An aspartate in an acidic loop stood out on the target, a DUF1292 domain-containing protein from Bacillaceae, because both CDR1 and CDR3 of the starting nanobody converged on it. All structures and binding effects described here were computed, not measured.

Target: MEKVKVGEIFTLIGEDDQEQDIEVLATLTLEGNDYAAVAFADDVREQSQEDMDIFFLKVDSEGDLTGIDDDNEFAKVSTAFSENMG

Starting nanobody: EVQLVESGGGLVQPGGSLRLSCAASGFTSSTGLMGWFRQAPGQEREFVAWISLLDGRPYYSDSAKGRFTISRDNAKNTVYLQMNSLKPEDTGVYFCAKLHLSPSTGEIYTSWGQGTQVTVSS

A model of the two together, with the target as the first chain:
């Protein structure tokens, strides 16, 4: 089992060295690369009725989540996850 | 419940500048991903810029890079698009966008503003 799975929790080190758990909410393969849409795990647990903010990360070959560094790559990923690009 | 209101569009000559604003309302403590798209007549909407409110990191389309700057208000869910060196091909309706996930449906979706017209013509 080598792929990132929906529901899997990772720890993100944010600004000021604060640890923040994130949960994978959706995955996508685009042009041979795997990506994840994630939200803060606390938001997933607590916000059953309110819309959540999401972020996009890239799955590396080891199954870890990393930032998307390329602007065009980020734009393609955001478009692929969004349904409102009509 | 989230509302996005754009402002700052107008008519400008080539080489000019405009600053667009997008005010987001309907929530109190949300962070996320906000940005701008544009649509010229007869074309599909195209990406212009994103800014991640998680870390403040901007992302730009090739056509925007070097000429446009996306930024945010530190205290509010407001983003700005500073557009410099405008060209006729920049003409279009500029839409503010915010990505969400609905926990009740599990859907990832985009909220859009009403759009603000930018016209670059001599």
């Amino acid at each position: 089992m080598e792929k990132v799975k929906v529901g899997e929790i990772f720890t993100l080190i944010g600004e000021d060295d604060q640890e923040q758990d994130i949960e994978v909410l959706a995955t996508l393969t685009l042009e041979g690369n795997d990506y994840a849409a994630v939200a803060f795990a606390d938001d997933v647990r607590e916000q059953s009725q309110e819309d959540m903010d999401i972020f996009f990360l890239k799955v590396d070959s080891e199954g870890d989540l990393t930032g998307i560094d390329d602007d065009n790559e980020f734009a393609k990923v955001s478009t692929a996850f969004s349904e409102n690009m009509g | 419940e989230v509302q996005l209101v754009e402002s700052g569009g107008g008519l400008v000559q080539p080489g000019g500048s405009l600053r667009l604003s997008c005010a987001a309302s309907g929530f109190t403590s949300s962070t996320g991903l906000m940005g701008w798209f544009r649509q010229a007549p007869g074309q599909e909407r195209e990406f212009v810029a994103w800014i991640s409110l998680l870390d403040g990191r901007p992302y730009y389309s090739d056509s925007a890079k070097g000429r446009f700057t996306i930024s945010r208000d530190n205290a509010k869910n407001t983003v700005y698009l500073q557009m410099n060196s405008l060209k006729p091909e920049d003409t279009g309706v500029y839409f503010c966008a915010k990505l969400h996930l609905s926990p009740s449906t599990g859907e990832i979706y985009t909220s859009w503003g009403q759009g603000t017209q930018v016209t670059v013509s001599s």

Numbered sequentially along each chain rather than by an antibody scheme, that residue was Asp53. It formed hydrogen bonds with binder Ser30 and Thr31 and a salt bridge with binder Lys98. Beyond it lay a hydrophobic target surface including Ile54, Phe55, Phe56 and Phe74. Each step mutated the best design so far, the incumbent, and was compared with it.

Checked in silico, I108P looked like a severe downgrade. In CDR3, Ile108 had rested against target Ile54 and Phe81, whereas the proline variant could not be placed reliably on the target. Lost hydrophobic contact or a distorted loop may have been responsible. The starting design remained the incumbent.

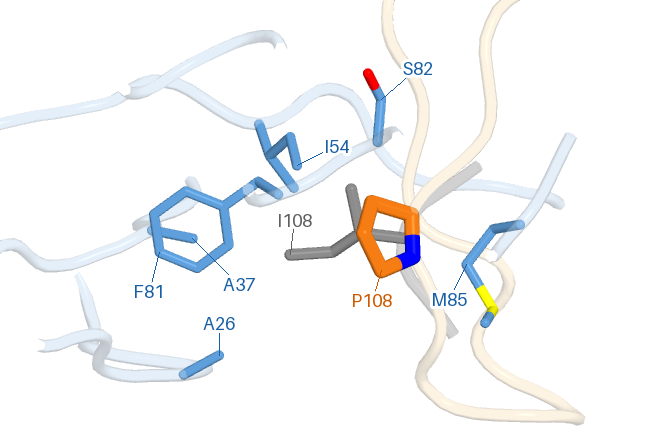
I108P is shown near target Ile54, Phe81 and Met85, with the old side chain gray, the new one orange and target residues blue. In every panel, a dashed line is a polar contact in that particular model; the text counts only contacts that most of the models share.

Scoring L101Y with P103K suggested far better binding, and this CDR3 pair was carried forward. Tyr101 kept the leucine's contacts with target Leu25 and Ile54 and its backbone bond to Met52, and also leaned on that methionine. Pro103 had lain against target Glu50 and Asp51, while Lys103 hydrogen-bonded to the backbone of target Asp43, Val44, Glu46, Gln49 and Glu50. Lysine's charged tip suits clustered carbonyls, and it has the backbone NH that proline lacks, but neither mutation was tested alone.

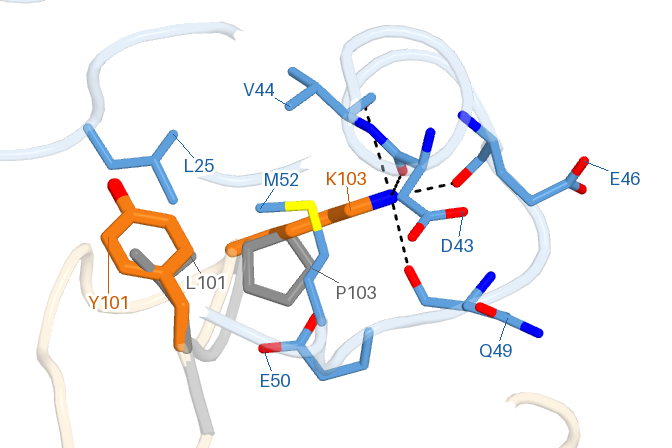
L101Y and P103K are shown with target Leu25, Asp43, Val44, Glu46, Gln49, Glu50 and Met52.

All told, the H100L variant was predicted to bind more strongly, and it became the incumbent. In CDR3, His100 had only grazed target Met52 and Ile54, and leucine likewise skimmed Asp51 through Ile54. Binder Phe27 gained contact with target Asp53, but these small shifts did not clearly explain the improvement.

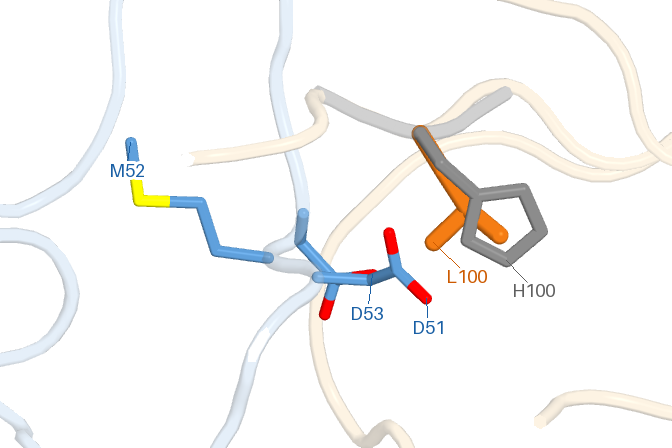
H100L is shown beside target Asp51, Met52 and Asp53.

When K103R and Y109A went into CDR3, predicted affinity held, and the incumbent stayed. Arginine preserved the lysine's bonds to the target backbone, suggesting that either long cation fitted. Alanine gave up Tyr109's hydrogen bond and contact with target Asp51, a loss that was either cheap or offset.

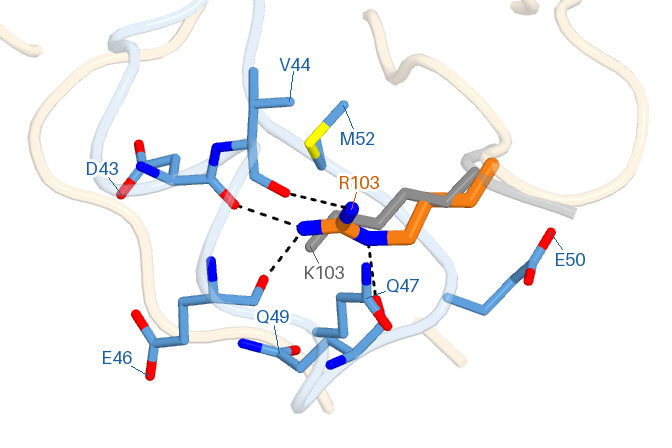
K103R is shown among target Asp43, Val44, Glu46, Gln47, Gln49 and Glu50.

Incorporating W50Y and L99Y reduced modelled affinity, so both were dropped. In CDR2, Tyr50 still met target Phe74 but lost the tryptophan's hydrogen bond to Ser78. In CDR3, Tyr99 kept the leucine's contacts with target Ile54 and Phe56 and bonded to Ser78 itself. The smaller ring at 50 or the added bulk at 99 could have caused the decline.

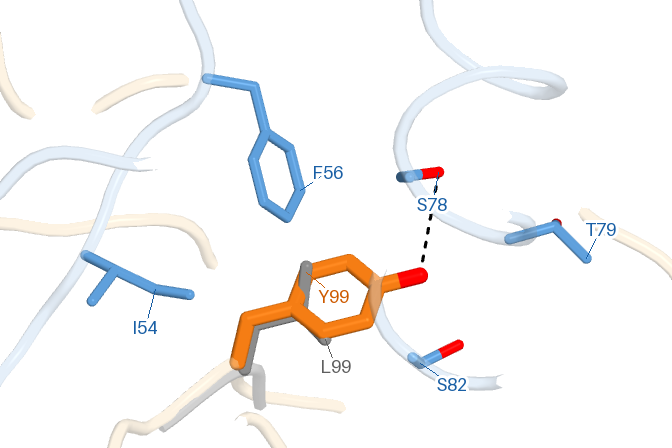
L99Y is shown with target Ile54, Phe56, Ser78 and Ser82.

Checked by computation, F27Y looked like a wash and was not kept. In CDR1, Phe27 had lain along target Gln49, Asp51, Met52 and Asp53, while tyrosine merely brushed the first two. Binder Lys65 also lost its salt bridge to target Asp71, with no evident penalty.

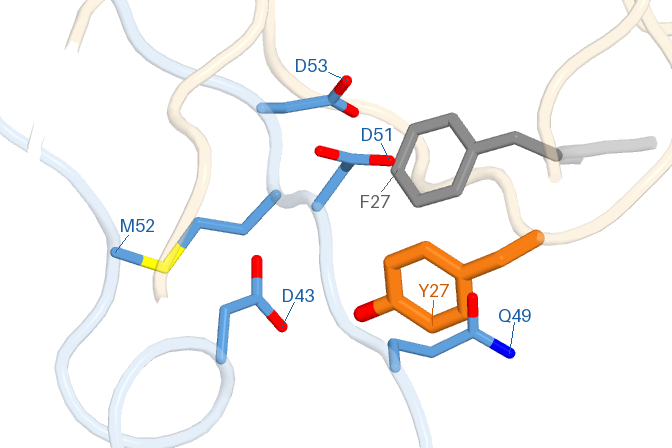
F27Y is shown near target Gln49, Asp51, Met52 and Asp53.

Scoring L99E with L100S predicted essentially unchanged binding, leaving the incumbent in place. In CDR3, Glu99 lost the leucine's contact with target Ile54, kept Phe56, and hydrogen-bonded to the helical Ser78 and Ser82, perhaps in compensation. Binder Ser100 made only glancing contact, like the leucine before it, which argued against hydrophobicity alone explaining the earlier gain at that position.

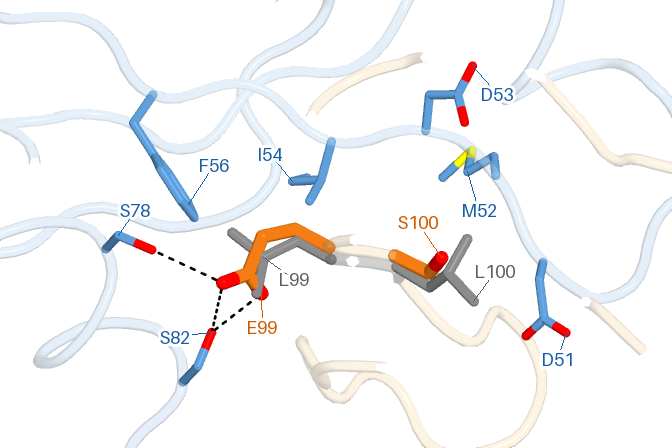
L99E and L100S are shown with target Met52, Ile54, Phe56, Ser78 and Ser82.

Overall, the S52Y variant bound more strongly in the model and became the incumbent. In CDR2, Ser52 had made no stable contact. Tyrosine reached target Phe55 and Phe74 and hydrogen-bonded to the backbone of Phe56. Its ring probably filled unused space on this aromatic surface while its hydroxyl satisfied a polar group of the strand. CDR1 also adjusted, gaining backbone bonds to target Asp53.

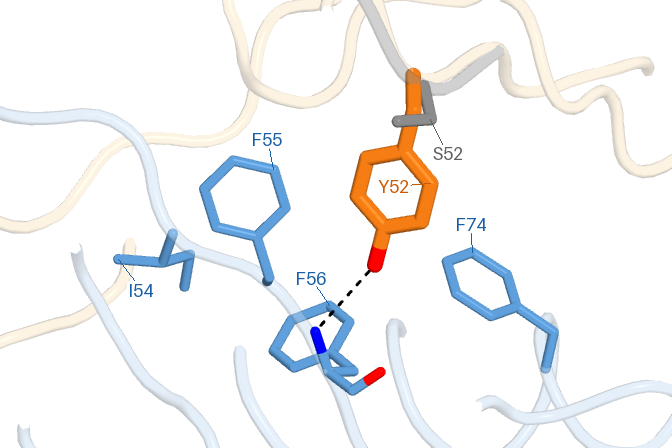
S52Y is shown with target Phe55, Phe56 and Phe74.

When T31F and Y101I were put into the binder, computed affinity fell, and the pair was discarded. In CDR1, Phe31 exchanged the threonine's hydrogen bonds to target Asp53 for contact with Phe40. In CDR3, Ile101 retained the tyrosine's target partners, Leu25, Met52 and Ile54. The lost aspartate bonds were a plausible cause, though isoleucine may also have fitted less snugly.

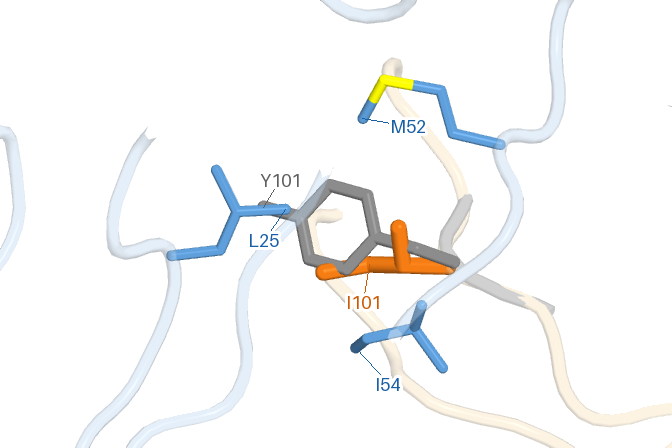
Y101I is shown against target Leu25, Met52 and Ile54.

Incorporating Y52V and R57H lowered predicted affinity, so the incumbent stood. Neither new CDR2 residue held a lasting contact. Valine forfeited the tyrosine's interactions with target Phe55, Phe56 and Phe74, and histidine lost the arginine's bond to the target Asp69 backbone and its salt bridge with Asp71. Both were probably too short, and histidine is usually uncharged, but their effects could not be separated.

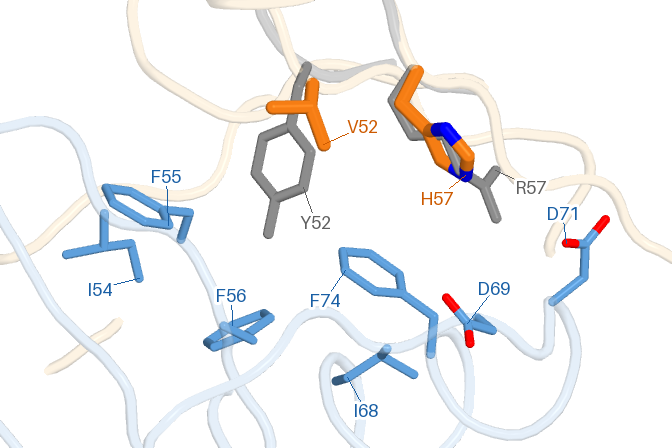
Y52V and R57H are shown with target Phe55, Phe56, Asp69, Asp71 and Phe74.

Checked in silico again, now alongside binder Tyr52, F27Y looked neutral and was set aside. This time tyrosine kept the phenylalanine's contacts with target Asp51, Met52 and Asp53, reached Gln49, and bonded to the Asp53 backbone. Such a bond may yield little when it simply replaces one to water.

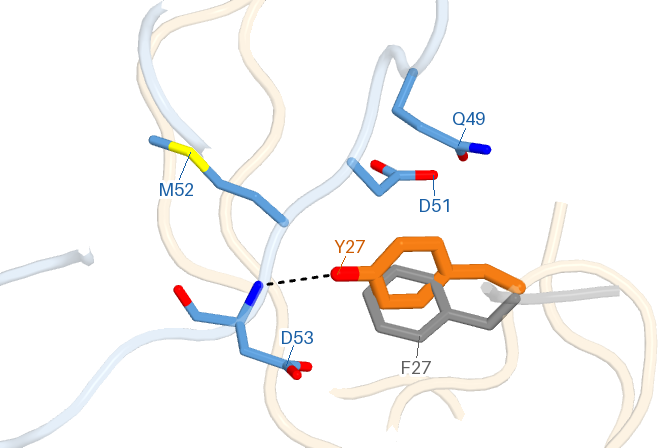
F27Y is shown alongside target Gln49, Asp51, Met52 and Asp53.

Scoring S102Y in the next step suggested unchanged binding, and serine was retained. This CDR3 serine had hydrogen-bonded to target Glu50, whereas tyrosine lay against that glutamate, apparently an even trade.

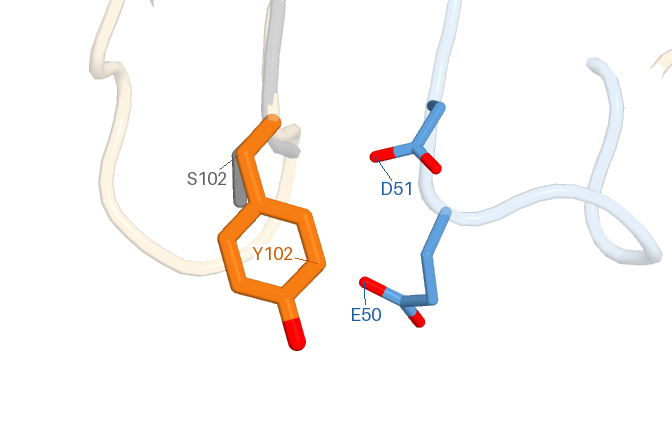
S102Y is shown beside target Glu50 and Asp51.

All told, the variant with L33D and L99T was expected to bind more weakly and was not adopted. In CDR1, Leu33 had nestled against target Phe56 and Phe74, while aspartate sat by Ile54 and Phe55. In CDR3, Thr99 kept contact with target Phe56, added Ile54 and bonded to Ser82. Placing a charge against hydrophobic residues on an acidic target seemed the likelier cost, especially as position 99 had accepted a polar residue in another pair.

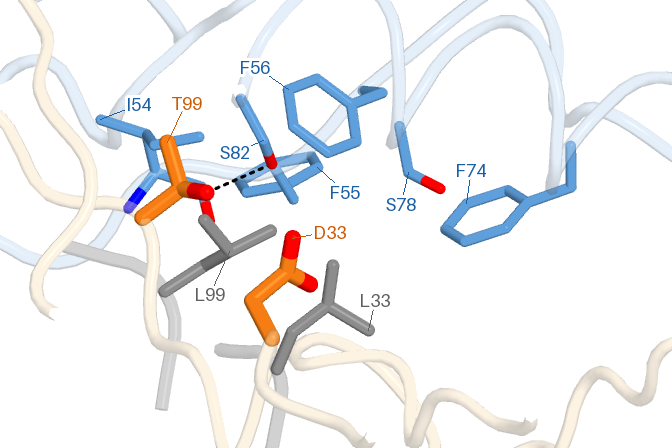
L33D and L99T are shown with target Ile54, Phe55, Phe56, Phe74 and Ser82.

When S102H went into CDR3, modelled affinity held, as did the incumbent. Histidine rested on target Glu50 and hydrogen-bonded to Asp51, replacing the serine's bond to Glu50. This position appeared to accommodate polar side chains of quite different sizes.

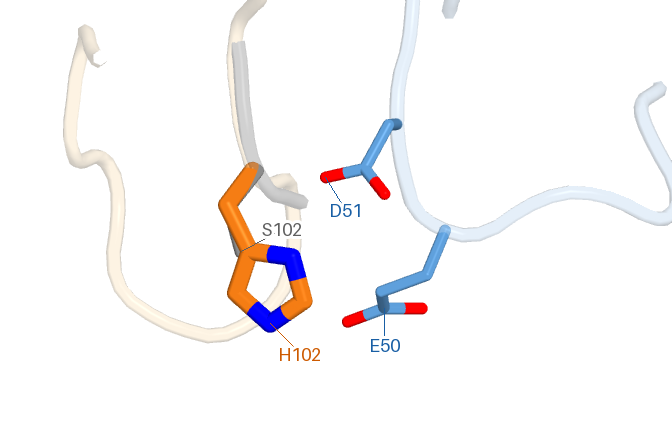
S102H is shown near target Glu50 and Asp51.

Incorporating R57K did not appreciably alter predicted affinity, so arginine stayed in CDR2. Lysine replaced the bond to the target Asp69 backbone and the salt bridge to Asp71 with a salt bridge to Asp69. A long positive side chain seemed to matter more than which aspartate it met.

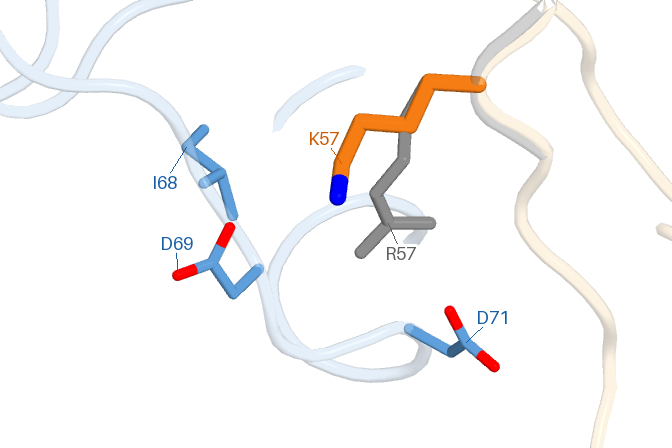
R57K is shown with target Ile68, Asp69 and Asp71.

Checked computationally, S29Y looked no better or worse and was left out. Serine and tyrosine alike only skirted target Asp53 from CDR1. Hydrogen bonds from binder Thr28 to target Gln49 and from binder Lys103 to the target Val44 backbone disappeared without evident cost.

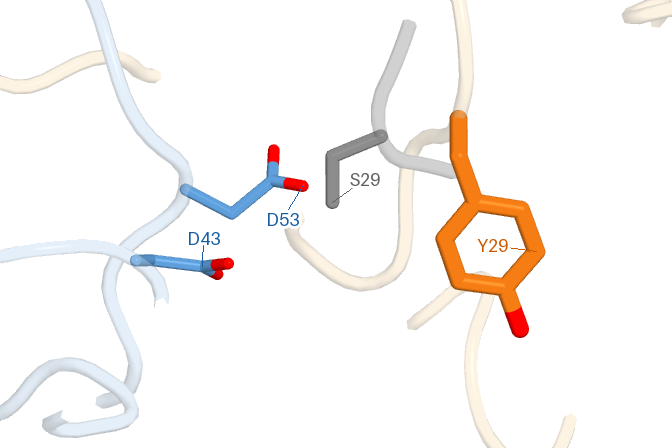
S29Y is shown near target Asp43 and Asp53.

The best design overall carried S52Y, H100L, L101Y and P103K. It had a confidently modelled interface and was predicted to bind far better than the start.

Its sequence: EVQLVESGGGLVQPGGSLRLSCAASGFTSSTGLMGWFRQAPGQEREFVAWIYLLDGRPYYSDSAKGRFTISRDNAKNTVYLQMNSLKPEDTGVYFCAKLLYSKSTGEIYTSWGQGTQVTVSS

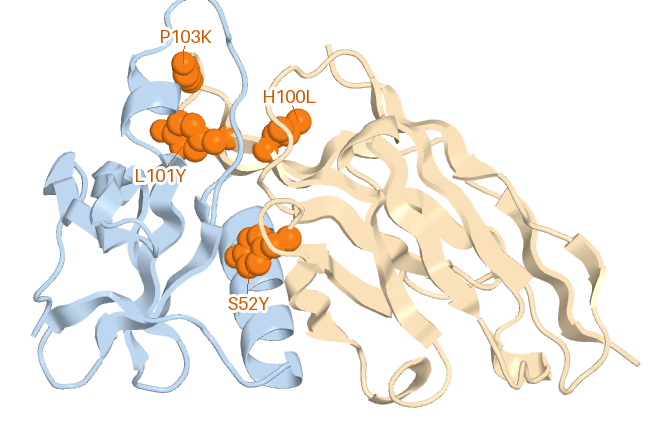
The whole complex is shown with the target pale blue, the binder pale orange and the side chains of S52Y, H100L, L101Y and P103K as orange spheres.

The predictions favored a binder that covered the target's hydrophobic surface and offered hydrogen-bond donors and positive charge to its acidic loops. Binder Leu33, Trp50 and Tyr52 gathered around target Phe55, Phe56 and Phe74, with the clearest evidence for a tyrosine at 52. Binder Tyr101 and Ile108 supplied bulky side chains against target Ile54. Lysine or arginine suited binder positions 57 and 103, while Thr31 and Lys98 held target Asp53. Leucine outperformed histidine at binder position 100 for unclear reasons, and positions 27, 29 and 102 tolerated the substitutions tried.

The predictions most strongly disfavored proline at binder position 108. With less certainty, since the mutations came in pairs, they also argued against an acid at 33, a bulky nonpolar ring at 31, and smaller side chains at 50 and 52 or histidine at 57.